# Designing a minibinder against EutQ from *Methylophilus rhizosphaerae*

Target, ethanolamine utilisation protein EutQ (possibly one domain of it): MKNTLLINALIVAFGMGGAVSGYAHGGDVKQEEKQLKFIKNGGKTPVKTQLEQGINAYFDDVVGSGDAQAPISCGLFRIEKGNPLVYLYDYDDIKYVISGSITFSDGQQTVEGKKGDVLFFPKGAKITFSTKSSGLAWACGQRKLF

Starting minibinder, 66 residues: VEGYSDEELEELIEELPEELAGRSDAEAEAFAEAVRAMQTISPRRKVLARAYKTYAVRKGTLKPQI

Folding the sequences together gives this model.
Amino acid sequence: MKNTLLINALIVAFGMGGAVSGYAHGGDVKQEEKQLKFIKNGGKTPVKTQLEQGINAYFDDVVGSGDAQAPISCGLFRIEKGNPLVYLYDYDDIKYVISGSITFSDGQQTVEGKKGDVLFFPKGAKITFSTKSSGLAWACGQRKLF
Amino acid sequence: VEGYSDEELEELIEELPEELAGRSDAEAEAFAEAVRAMQTISPRRKVLARAYKTYAVRKGTLKPQI
Repeated sequence: MKNTLLINALIVAFGMGGAVSGYAHGGDVKQEEKQLKFIKNGGKTPVKTQLEQGINAYFDDVVGSGDAQAPISCGLFRIEKGNPLVYLYDYDDIKYVISGSITFSDGQQTVEGKKGDVLFFPKGAKITFSTKSSGLAWACGQRKLF
Repeated sequence: VEGYSDEELEELIEELPEELAGRSDAEAEAFAEAVRAMQTISPRRKVLARAYKTYAVRKGTLKPQI
């Protein structure tokens, strides 16, 4: 009941936003998007959203630019022991390992990332992520916030 | 804007994926697009995004971002 009304309201707002965008959007929202965004403890947010059924890997976005042409969005990646995550990047991505250990493989190289290590994944890379323990990374990608 | 308590947010996380599963694909995707259009990262936006992603993971249709 309450959630049905919420879902309906969001669907209606999206449709209205599209129509309003055609007439009213001539520049009003830009002011808020041109301010710094402070996310206190953003790098310490619990990471709860599962990426794939049966895979012990999670990701939650923290902040993003909202730019339609050249977006950047950053969030937290957490992986635990279990079946590996295989991911095909359709954007450039950078990960900074905050804690633990994450094994990254592109089929040609296999590296173990630990606290302080940086990984760059170019668009088109197919990466296998795994860990024998646990791992947490900060990630920024050329993608929209979600 | 922050009209939800912590208890209400947990309820949404548990209930919304099932509500979305009862919707057409077009309705579920419209919901996701409405969440994407929310410009401010708030507790509410995070919960709504997670609810959609949970639904999509269960359905096998999620194209995740990491």

## The site

The target offers three surfaces. Its N-terminal helix shows a greasy face (Ile7, Leu10, Phe14) edged by polar Asn3, Thr4 and Asn8. A strand surface holds an aromatic pocket (Phe59, Phe77, Tyr87, Tyr89, Phe129) beside a loop carrying Lys48 and Glu52. The C-terminal tail adds Leu145 and Phe146.

In the starting model, binder helices 1 and 2 cover the target's helix, helix 3 runs along the tail and the loop, and the binder's C-terminal Ile66 fills the pocket. Each round tests mutations on the baseline, the best design so far. All structures and binding calls here come from computer prediction; none has been measured.

## Round 1: Tyr4 to Lys, Asp6 to Glu, Arg23 to Met, Gln39 to Lys

Looked at these four mutations today. Predicted call: reduces binding. The baseline stays.

In the baseline, Arg23 hydrogen-bonds to the target's Asn8 and to the backbone of Thr4, and packs against Ile7. Met23 only packs, on Asn3 and Ile7. Positions 4 and 6 have no steady contact before or after, and Lys39 merely grazes Glu33 and Leu145. Losing arginine's polar contacts is a likely factor, though the pose also shifts.

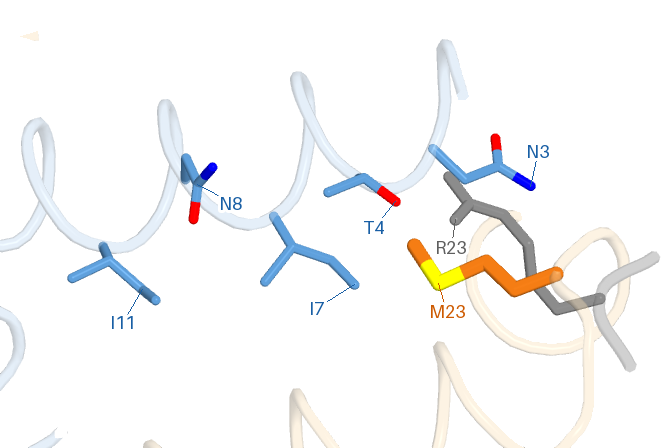
Arg23 to Met near the target's Asn3, Thr4, Ile7, Asn8 and Ile11, with the old side chain gray, the new one orange and the target blue. The close-ups each come from a single predicted structure, whose polar contacts are dashed; the text goes by what most predictions agree on, which may be fewer bonds.

## Round 2: Glu27 to Asp, Ala32 to Ile, Arg45 to Lys

This trio against the target: strongly unfavorable, as predicted. The baseline stays.

The replaced residues make only light contacts: Glu27 with the target's Ile11, Ala32 with Phe146, and Arg45 with Leu145 and Phe146. The variant has no dependable predicted placement, so there are no new contacts to compare. Isoleucine's extra bulk at 32 may crowd the interface, but the trio can't be separated.

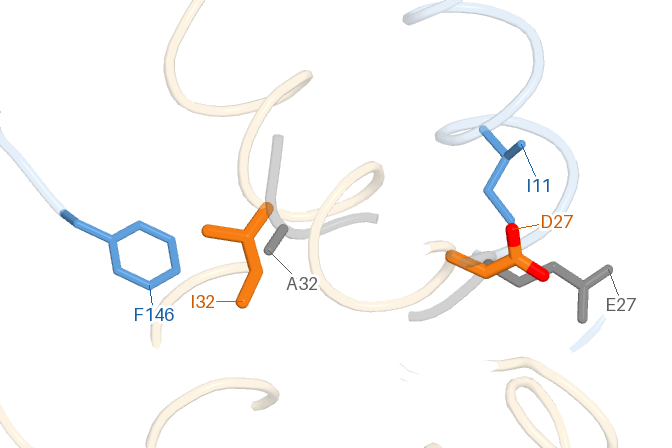
Glu27 to Asp and Ala32 to Ile near the target's Ile11 and Phe146, with the variant laid onto the earlier pose.

## Round 3: Leu12 to Arg, Glu15 to Met, Ala49 to Arg

Together, these mutations within the binding region are predicted to disfavor binding to the target, by a wide margin. The baseline stays.

Leu12 lightly touches the target's Asn3 and Leu6, Glu15 hydrogen-bonds to Asn3, and Ala49 packs on Phe146. The model can't place the variant reliably. Large, charged arginines replacing a greasy residue and a small one are a plausible problem, and Met15 can't keep glutamate's side-chain hydrogen bond.

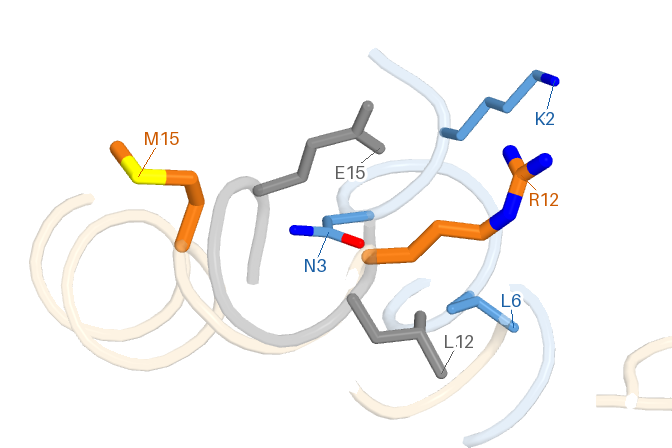
Leu12 to Arg and Glu15 to Met near the target's Lys2, Asn3 and Leu6.

## Round 4: Arg23 to Phe, Glu33 to Ala, Pro64 to Phe

Binding-wise, this triple variant is predicted to be badly impaired. The baseline stays.

Arg23 again brings its hydrogen bonds to the target's Asn8 and Thr4 backbone. Glu33 packs on Phe14. Pro64 packs on Leu51 and Tyr87, and its own backbone hydrogen-bonds to Tyr87. No trustworthy pose emerges for the variant. Phe23 can't replace arginine's polar contacts, which may contribute, but no single mutation can be blamed.

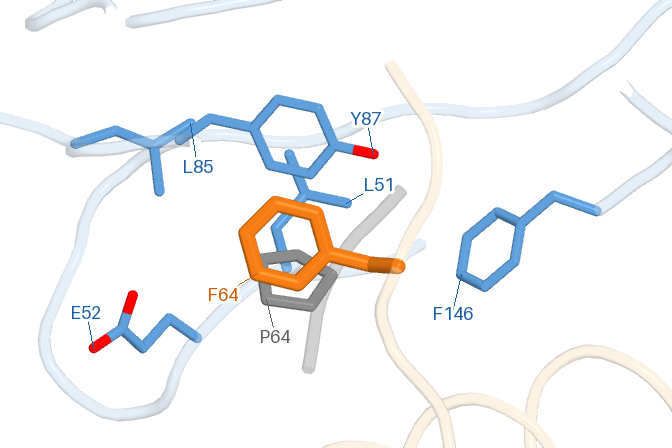
Pro64 to Phe near the target's Leu51, Glu52, Leu85, Tyr87 and Phe146.

## Round 5: Ile41 to Val, Lys46 to Arg

Looked at Ile41 to Val with Lys46 to Arg today. Predicted call: enhances binding. Both mutations join the baseline.

Val41 keeps Ile41's packing on the target's Leu145 and adds Val62. Lys46 has no steady partner, whereas Arg46 packs on Thr45. Elsewhere, binder Val1 now packs on Leu10. The added contacts probably help, but the pair is not split.

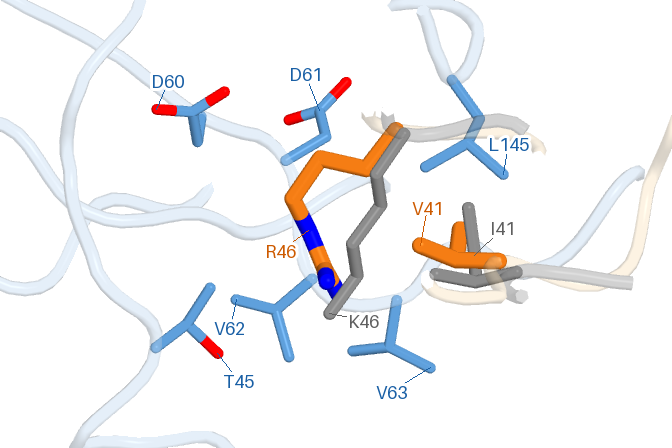
Ile41 to Val and Lys46 to Arg near the target's Thr45, Asp60, Asp61, Val62, Val63 and Leu145.

## Round 6: Tyr4 to Lys, Asp6 to Glu, Glu10 to Asp, Glu33 to Ala

This set against the target: favorable, by prediction. All four mutations join the baseline.

Glu10 only brushes the target's Lys48, while Asp10 forms a salt bridge with it, a natural match of opposite charges. The other three new side chains have no steady contact; Tyr4 had only grazed Lys2. Leu16 gains Ile11 and Leu48 gains Phe14, while Glu15 trades its hydrogen bond to Asn3 for packing on Ile7. The salt bridge is the clearest local gain, though not proven to be the cause.

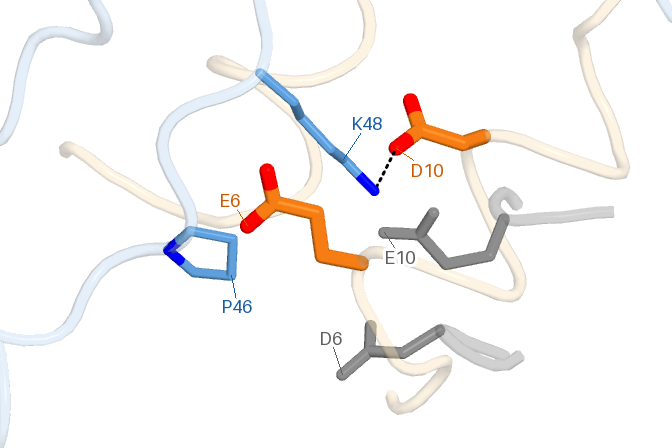
Glu10 to Asp and Asp6 to Glu near the target's Pro46 and Lys48.

## Round 7: Leu12 to Met, Ala34 to Pro, Ala37 to Leu, Tyr52 to Arg

Together, these mutations are predicted to strongly disfavor binding to the target. The baseline stays.

Before the change, Leu12 packs on the target's Leu6, Ala34 on Phe14 and Tyr52 on Phe146; Ala37 has no steady contact. Afterwards the predicted placement is unreliable. Proline commonly disrupts helices, so Pro34 in helix 2 is a reasonable suspect, but not an isolated one.

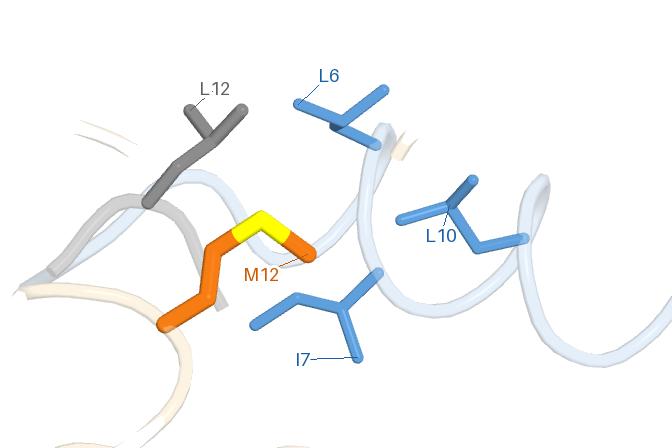
Leu12 to Met near the target's Leu6, Ile7 and Leu10, with the variant laid onto the earlier pose.

## Round 8: Arg23 to Met, Arg36 to Lys

Binding-wise, the Arg23 to Met, Arg36 to Lys variant is predicted to be severely impaired. The baseline stays.

Arg23 hydrogen-bonds to the target's Asn8 and packs on Ile11; Met23 holds nothing steadily. Lys36 keeps Arg36's packing on Phe146. Nearby, Leu16 loses Ile7 and Ile11. The contacts point toward position 23, where methionine lacks arginine's hydrogen-bonding ability, but the two mutations are tested together.

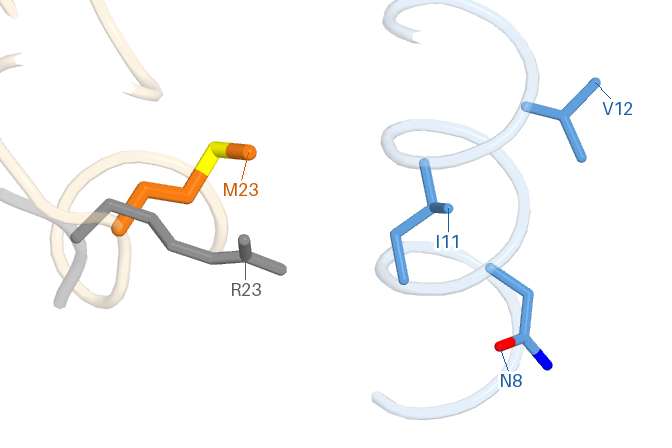
Arg23 to Met near the target's Asn8, Ile11 and Val12.

## Round 9: Leu20 to Asp, Arg45 to Asn

Looked at Leu20 to Asp with Arg45 to Asn today. Predicted call: reduces binding, and heavily. The baseline stays.

Leu20 packs on the target's Ile11, but Asp20 only grazes Ile7. Arg45 packs on Leu145 and hydrogen-bonds to its backbone; Asn45 just brushes Phe14. The pose shifts, and Leu16 loses both isoleucines. A charged aspartate suits this greasy patch poorly, which probably contributes.

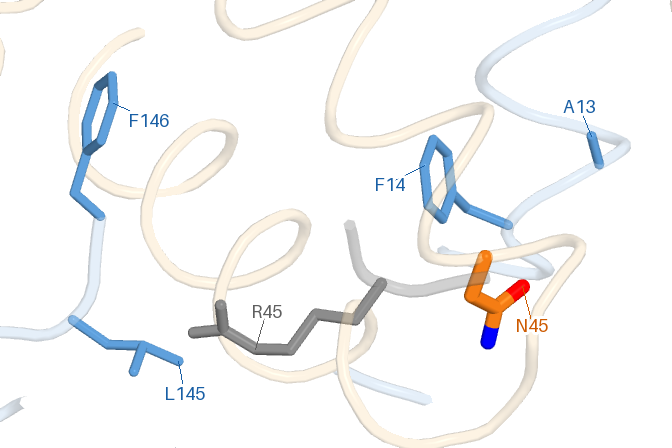
Arg45 to Asn near the target's Ala13, Phe14, Leu145 and Phe146.

## Round 10: Ala30 to Ser, Phe31 to Met

Ala30 to Ser plus Phe31 to Met against the target: very unfavorable in the prediction. The baseline stays.

Ala30's light touch on the target's Phe14 and Gly15 disappears. Phe31 packs on Phe14, while Met31 turns to Ile7 and Ile11. In the shifted pose, Lys53 gains a salt bridge with Asp60, but Asp10 loses its own with Lys48. Losing the aromatic contact with Phe14 may matter; the contacts don't settle it.

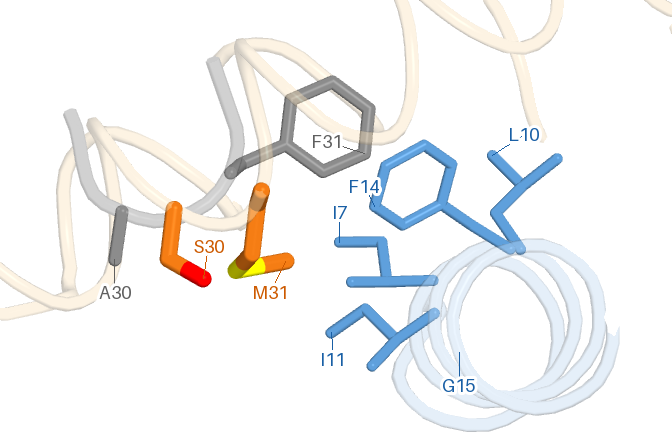
Phe31 to Met and Ala30 to Ser near the target's Ile7, Leu10, Ile11, Phe14 and Gly15.

## Round 11: Asp10 to Gln, Arg36 to Met

Asp10 to Gln with Arg36 to Met, within the binding region, is predicted to disfavor binding to the target. The baseline stays.

Asp10's salt bridge with the target's Lys48 vanishes, and Gln10 finds no steady partner. Met36 keeps Phe146 and adds Lys144. The pose shifts, costing Leu16 and Arg23 their packing on Ile11. Glutamine is neutral and can't form the salt bridge, a likely part of the loss.

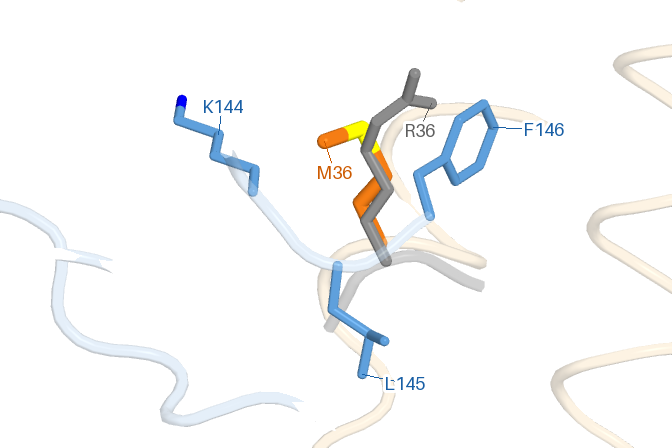
Arg36 to Met near the target's Lys144, Leu145 and Phe146.

## Round 12: Glu15 to Ala, Glu19 to Asp, Arg36 to Leu, Arg50 to Leu

Binding-wise, this four-mutation variant is predicted to be badly impaired. The baseline stays.

Arg50 sits near like-charged Lys48 on the target, yet packs on Lys48 and Thr49, hydrogen-bonds to Thr49 and forms a salt bridge with Asp60. Glu15 packs on Met1, Lys2 and Ile7, Glu19 on Ile7, and Arg36 on Phe146. The variant's placement can't be trusted. Leu50 can't make arginine's polar contacts, one plausible cause among four.

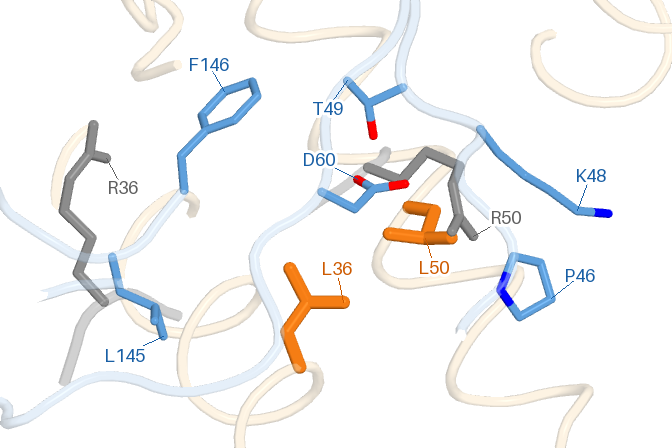
Arg50 to Leu and Arg36 to Leu near the target's Pro46, Lys48, Thr49, Asp60, Leu145 and Phe146.

## Round 13: Glu11 to Arg, Leu12 to Thr, Arg23 to Ile, Ala49 to Asn

Looked at this foursome today. Predicted call: reduces binding, by a wide margin. The baseline stays.

Arg23 hydrogen-bonds to the target's Asn8 and packs on Ile11, Leu12 packs on Leu6, and Ala49 on Phe146. Glu11 has no steady contact. No firm pose is predicted afterwards. Ile23 can't supply arginine's hydrogen bond, which may contribute, but the effects remain entangled.

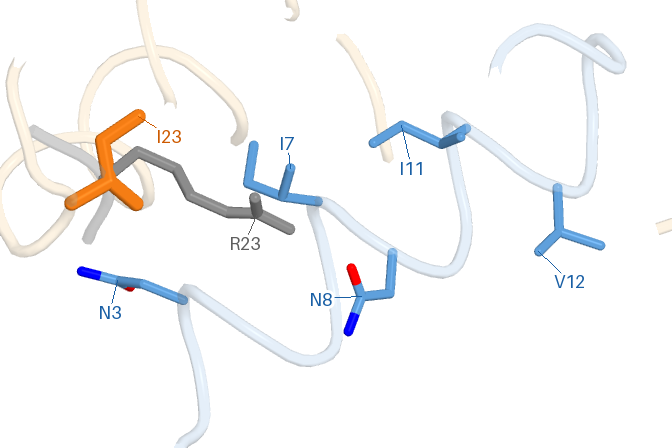
Arg23 to Ile near the target's Asn3, Ile7, Asn8, Ile11 and Val12.

## Round 14: Glu15 to Lys, Val41 to Phe

Glu15 to Lys with Val41 to Phe against the target: highly unfavorable, on the model's call. The baseline stays.

Glu15's packing on the target's Met1, Lys2 and Ile7 is gone, with nothing steady for Lys15. Val41 packs on Val62; Phe41 instead meets Lys37, Ile39 and Val63. The pose shifts, and Leu12, Leu16 and Arg23 lose contacts on the target's helix. Phenylalanine's greater size may force part of this change.

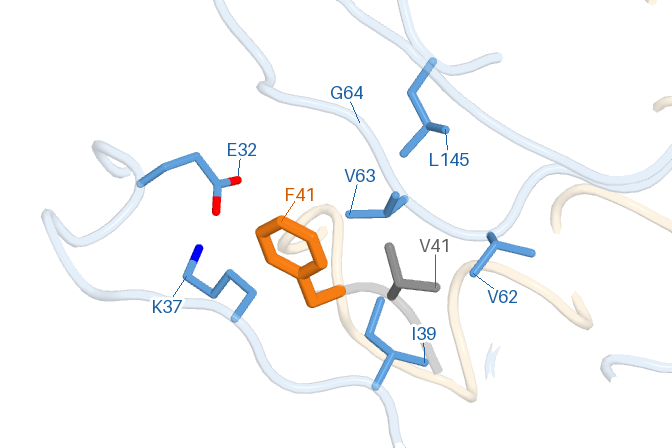
Val41 to Phe near the target's Glu32, Lys37, Ile39, Val62, Val63, Gly64 and Leu145.

## Round 15: Pro17 to Ile, Arg44 to Leu, Lys63 to Arg

These three mutations together are predicted to favor binding to the target. All three join the baseline.

Lys63 only grazes the target's Asp90. Arg63 forms a salt bridge with Glu52, hydrogen-bonds to the backbone of Val86 and packs on Tyr87. Ile17 and Leu44 have no steady contact. The pose shifts: Glu15 and Glu19 gain hydrogen bonds to Asn3 and Thr4, while Leu12 loses Leu6. Arg63's charge pairing is the likeliest local benefit, without being isolated.

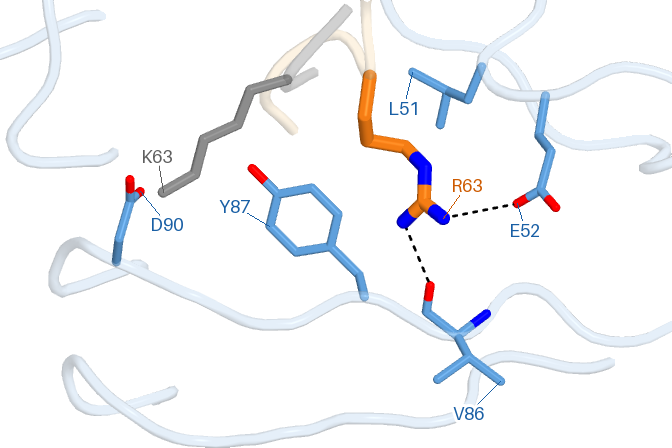
Lys63 to Arg near the target's Leu51, Glu52, Val86, Tyr87 and Asp90.

## Round 16: Glu19 to Asp, Arg36 to Phe, Val41 to Ala, Arg63 to Asn

Binding-wise, this quadruple variant is predicted to be impaired. The baseline stays.

Asp19 keeps its hydrogen bonding to the target's Thr4, Phe36 still packs on Phe146, and Ala41 still packs on Leu145. Asn63, however, loses the Glu52 salt bridge, the Val86 hydrogen bond and the Tyr87 packing, and only grazes Phe146. Neutral asparagine can't replace arginine's salt bridge, a probable contributor.

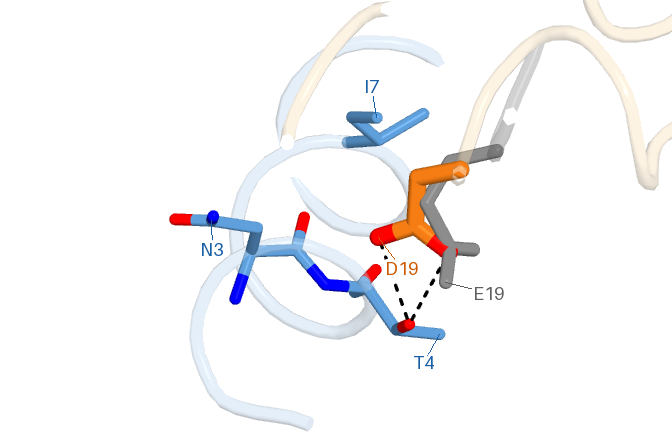
Glu19 to Asp near the target's Asn3, Thr4 and Ile7.

## Round 17: Arg58 to Ser, Leu62 to Phe, Arg63 to Tyr, Ile66 to Trp

Looked at these four mutations today. Predicted call: reduces binding, very strongly. The baseline stays.

Ile66 fills the target's pocket of Leu51, Phe59, Phe77, Tyr87, Tyr89 and Phe129, and its backbone hydrogen-bonds to Tyr91 and Lys95. Trp66 leaves all that and packs on Phe146. Tyr63 has no steady contact, Ser58 only grazes Gln53, and Phe62 gains Leu51. Tryptophan is probably too large for the pocket, though Arg63's contacts are lost too.

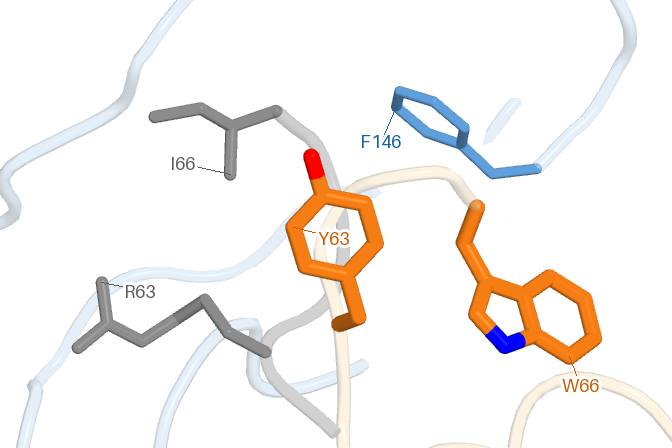
Ile66 to Trp and Arg63 to Tyr near the target's Phe146, with the old binder laid onto the new pose.

## Round 18: Leu12 to Phe, Arg50 to Lys, Arg58 to Leu, Gln65 to Ile

This foursome against the target: strongly unfavorable, by prediction. The baseline stays.

Arg50 packs on the target's Lys48 and Thr49, Arg58 on Gln53, and Gln65 on Tyr91 and Arg143; Leu12 barely reaches Asn3. The variant lacks a believable pose, so the contacts can't show which change does the damage.

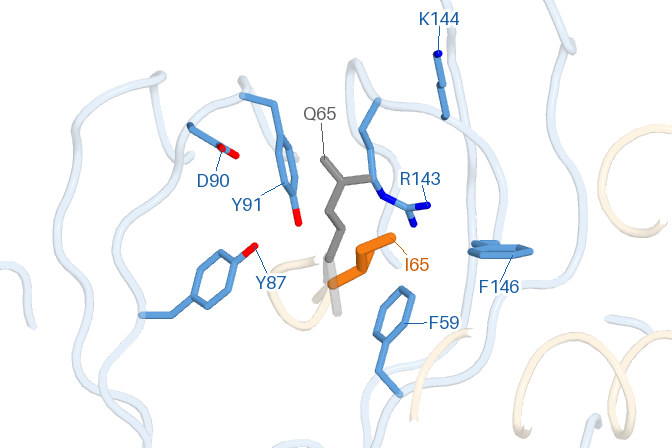
Gln65 to Ile near the target's Phe59, Tyr87, Asp90, Tyr91, Arg143, Lys144 and Phe146.

## The best design

The overall best is the Round 15 design, predicted to bind far better than the start. It carries nine mutations, from Rounds 5, 6 and 15.

Final minibinder: VEGKSEEELDELIEELIEELAGRSDAEAEAFAAAVRAMQTVSPLRRVLARAYKTYAVRKGTLRPQI

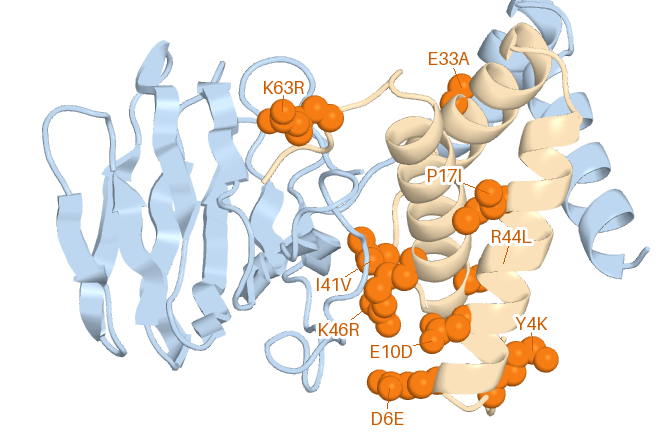
The whole final complex, with the target pale blue, the binder pale orange and the side chains that differ from the start as orange spheres.

## What this target wants from a binder

The predictions favor a greasy core with well-placed charges around it. Against the target's helix, Leu16 and Phe31 cover Ile7 and nearby residues, and small Ala33 and Ala34 fit beside Phe14. At the strands, medium-sized Ile66 suits the aromatic pocket, where Trp loses its place. Ala49 and Tyr52 pack on Phe146 in the tail.

Charge works best opposite its partner: Asp10 with Lys48, and Arg63 with Glu52. Arg23 is best kept for Asn8, since Met, Phe and Ile all accompany losses there. At 41, Val is the favored size; Ala and Phe both appear in weaker variants. Arg36 is less clear, because its replacements can keep the contact with Phe146 while the design still fares worse.

The predictions advise against charge on the greasy helix face, proline within helix 2, and swapping the arginines at 23, 50 or 63 for residues that can't make their polar contacts. Most of these mutations are tested in groups, so each lesson is a lead to test alone, not a settled rule.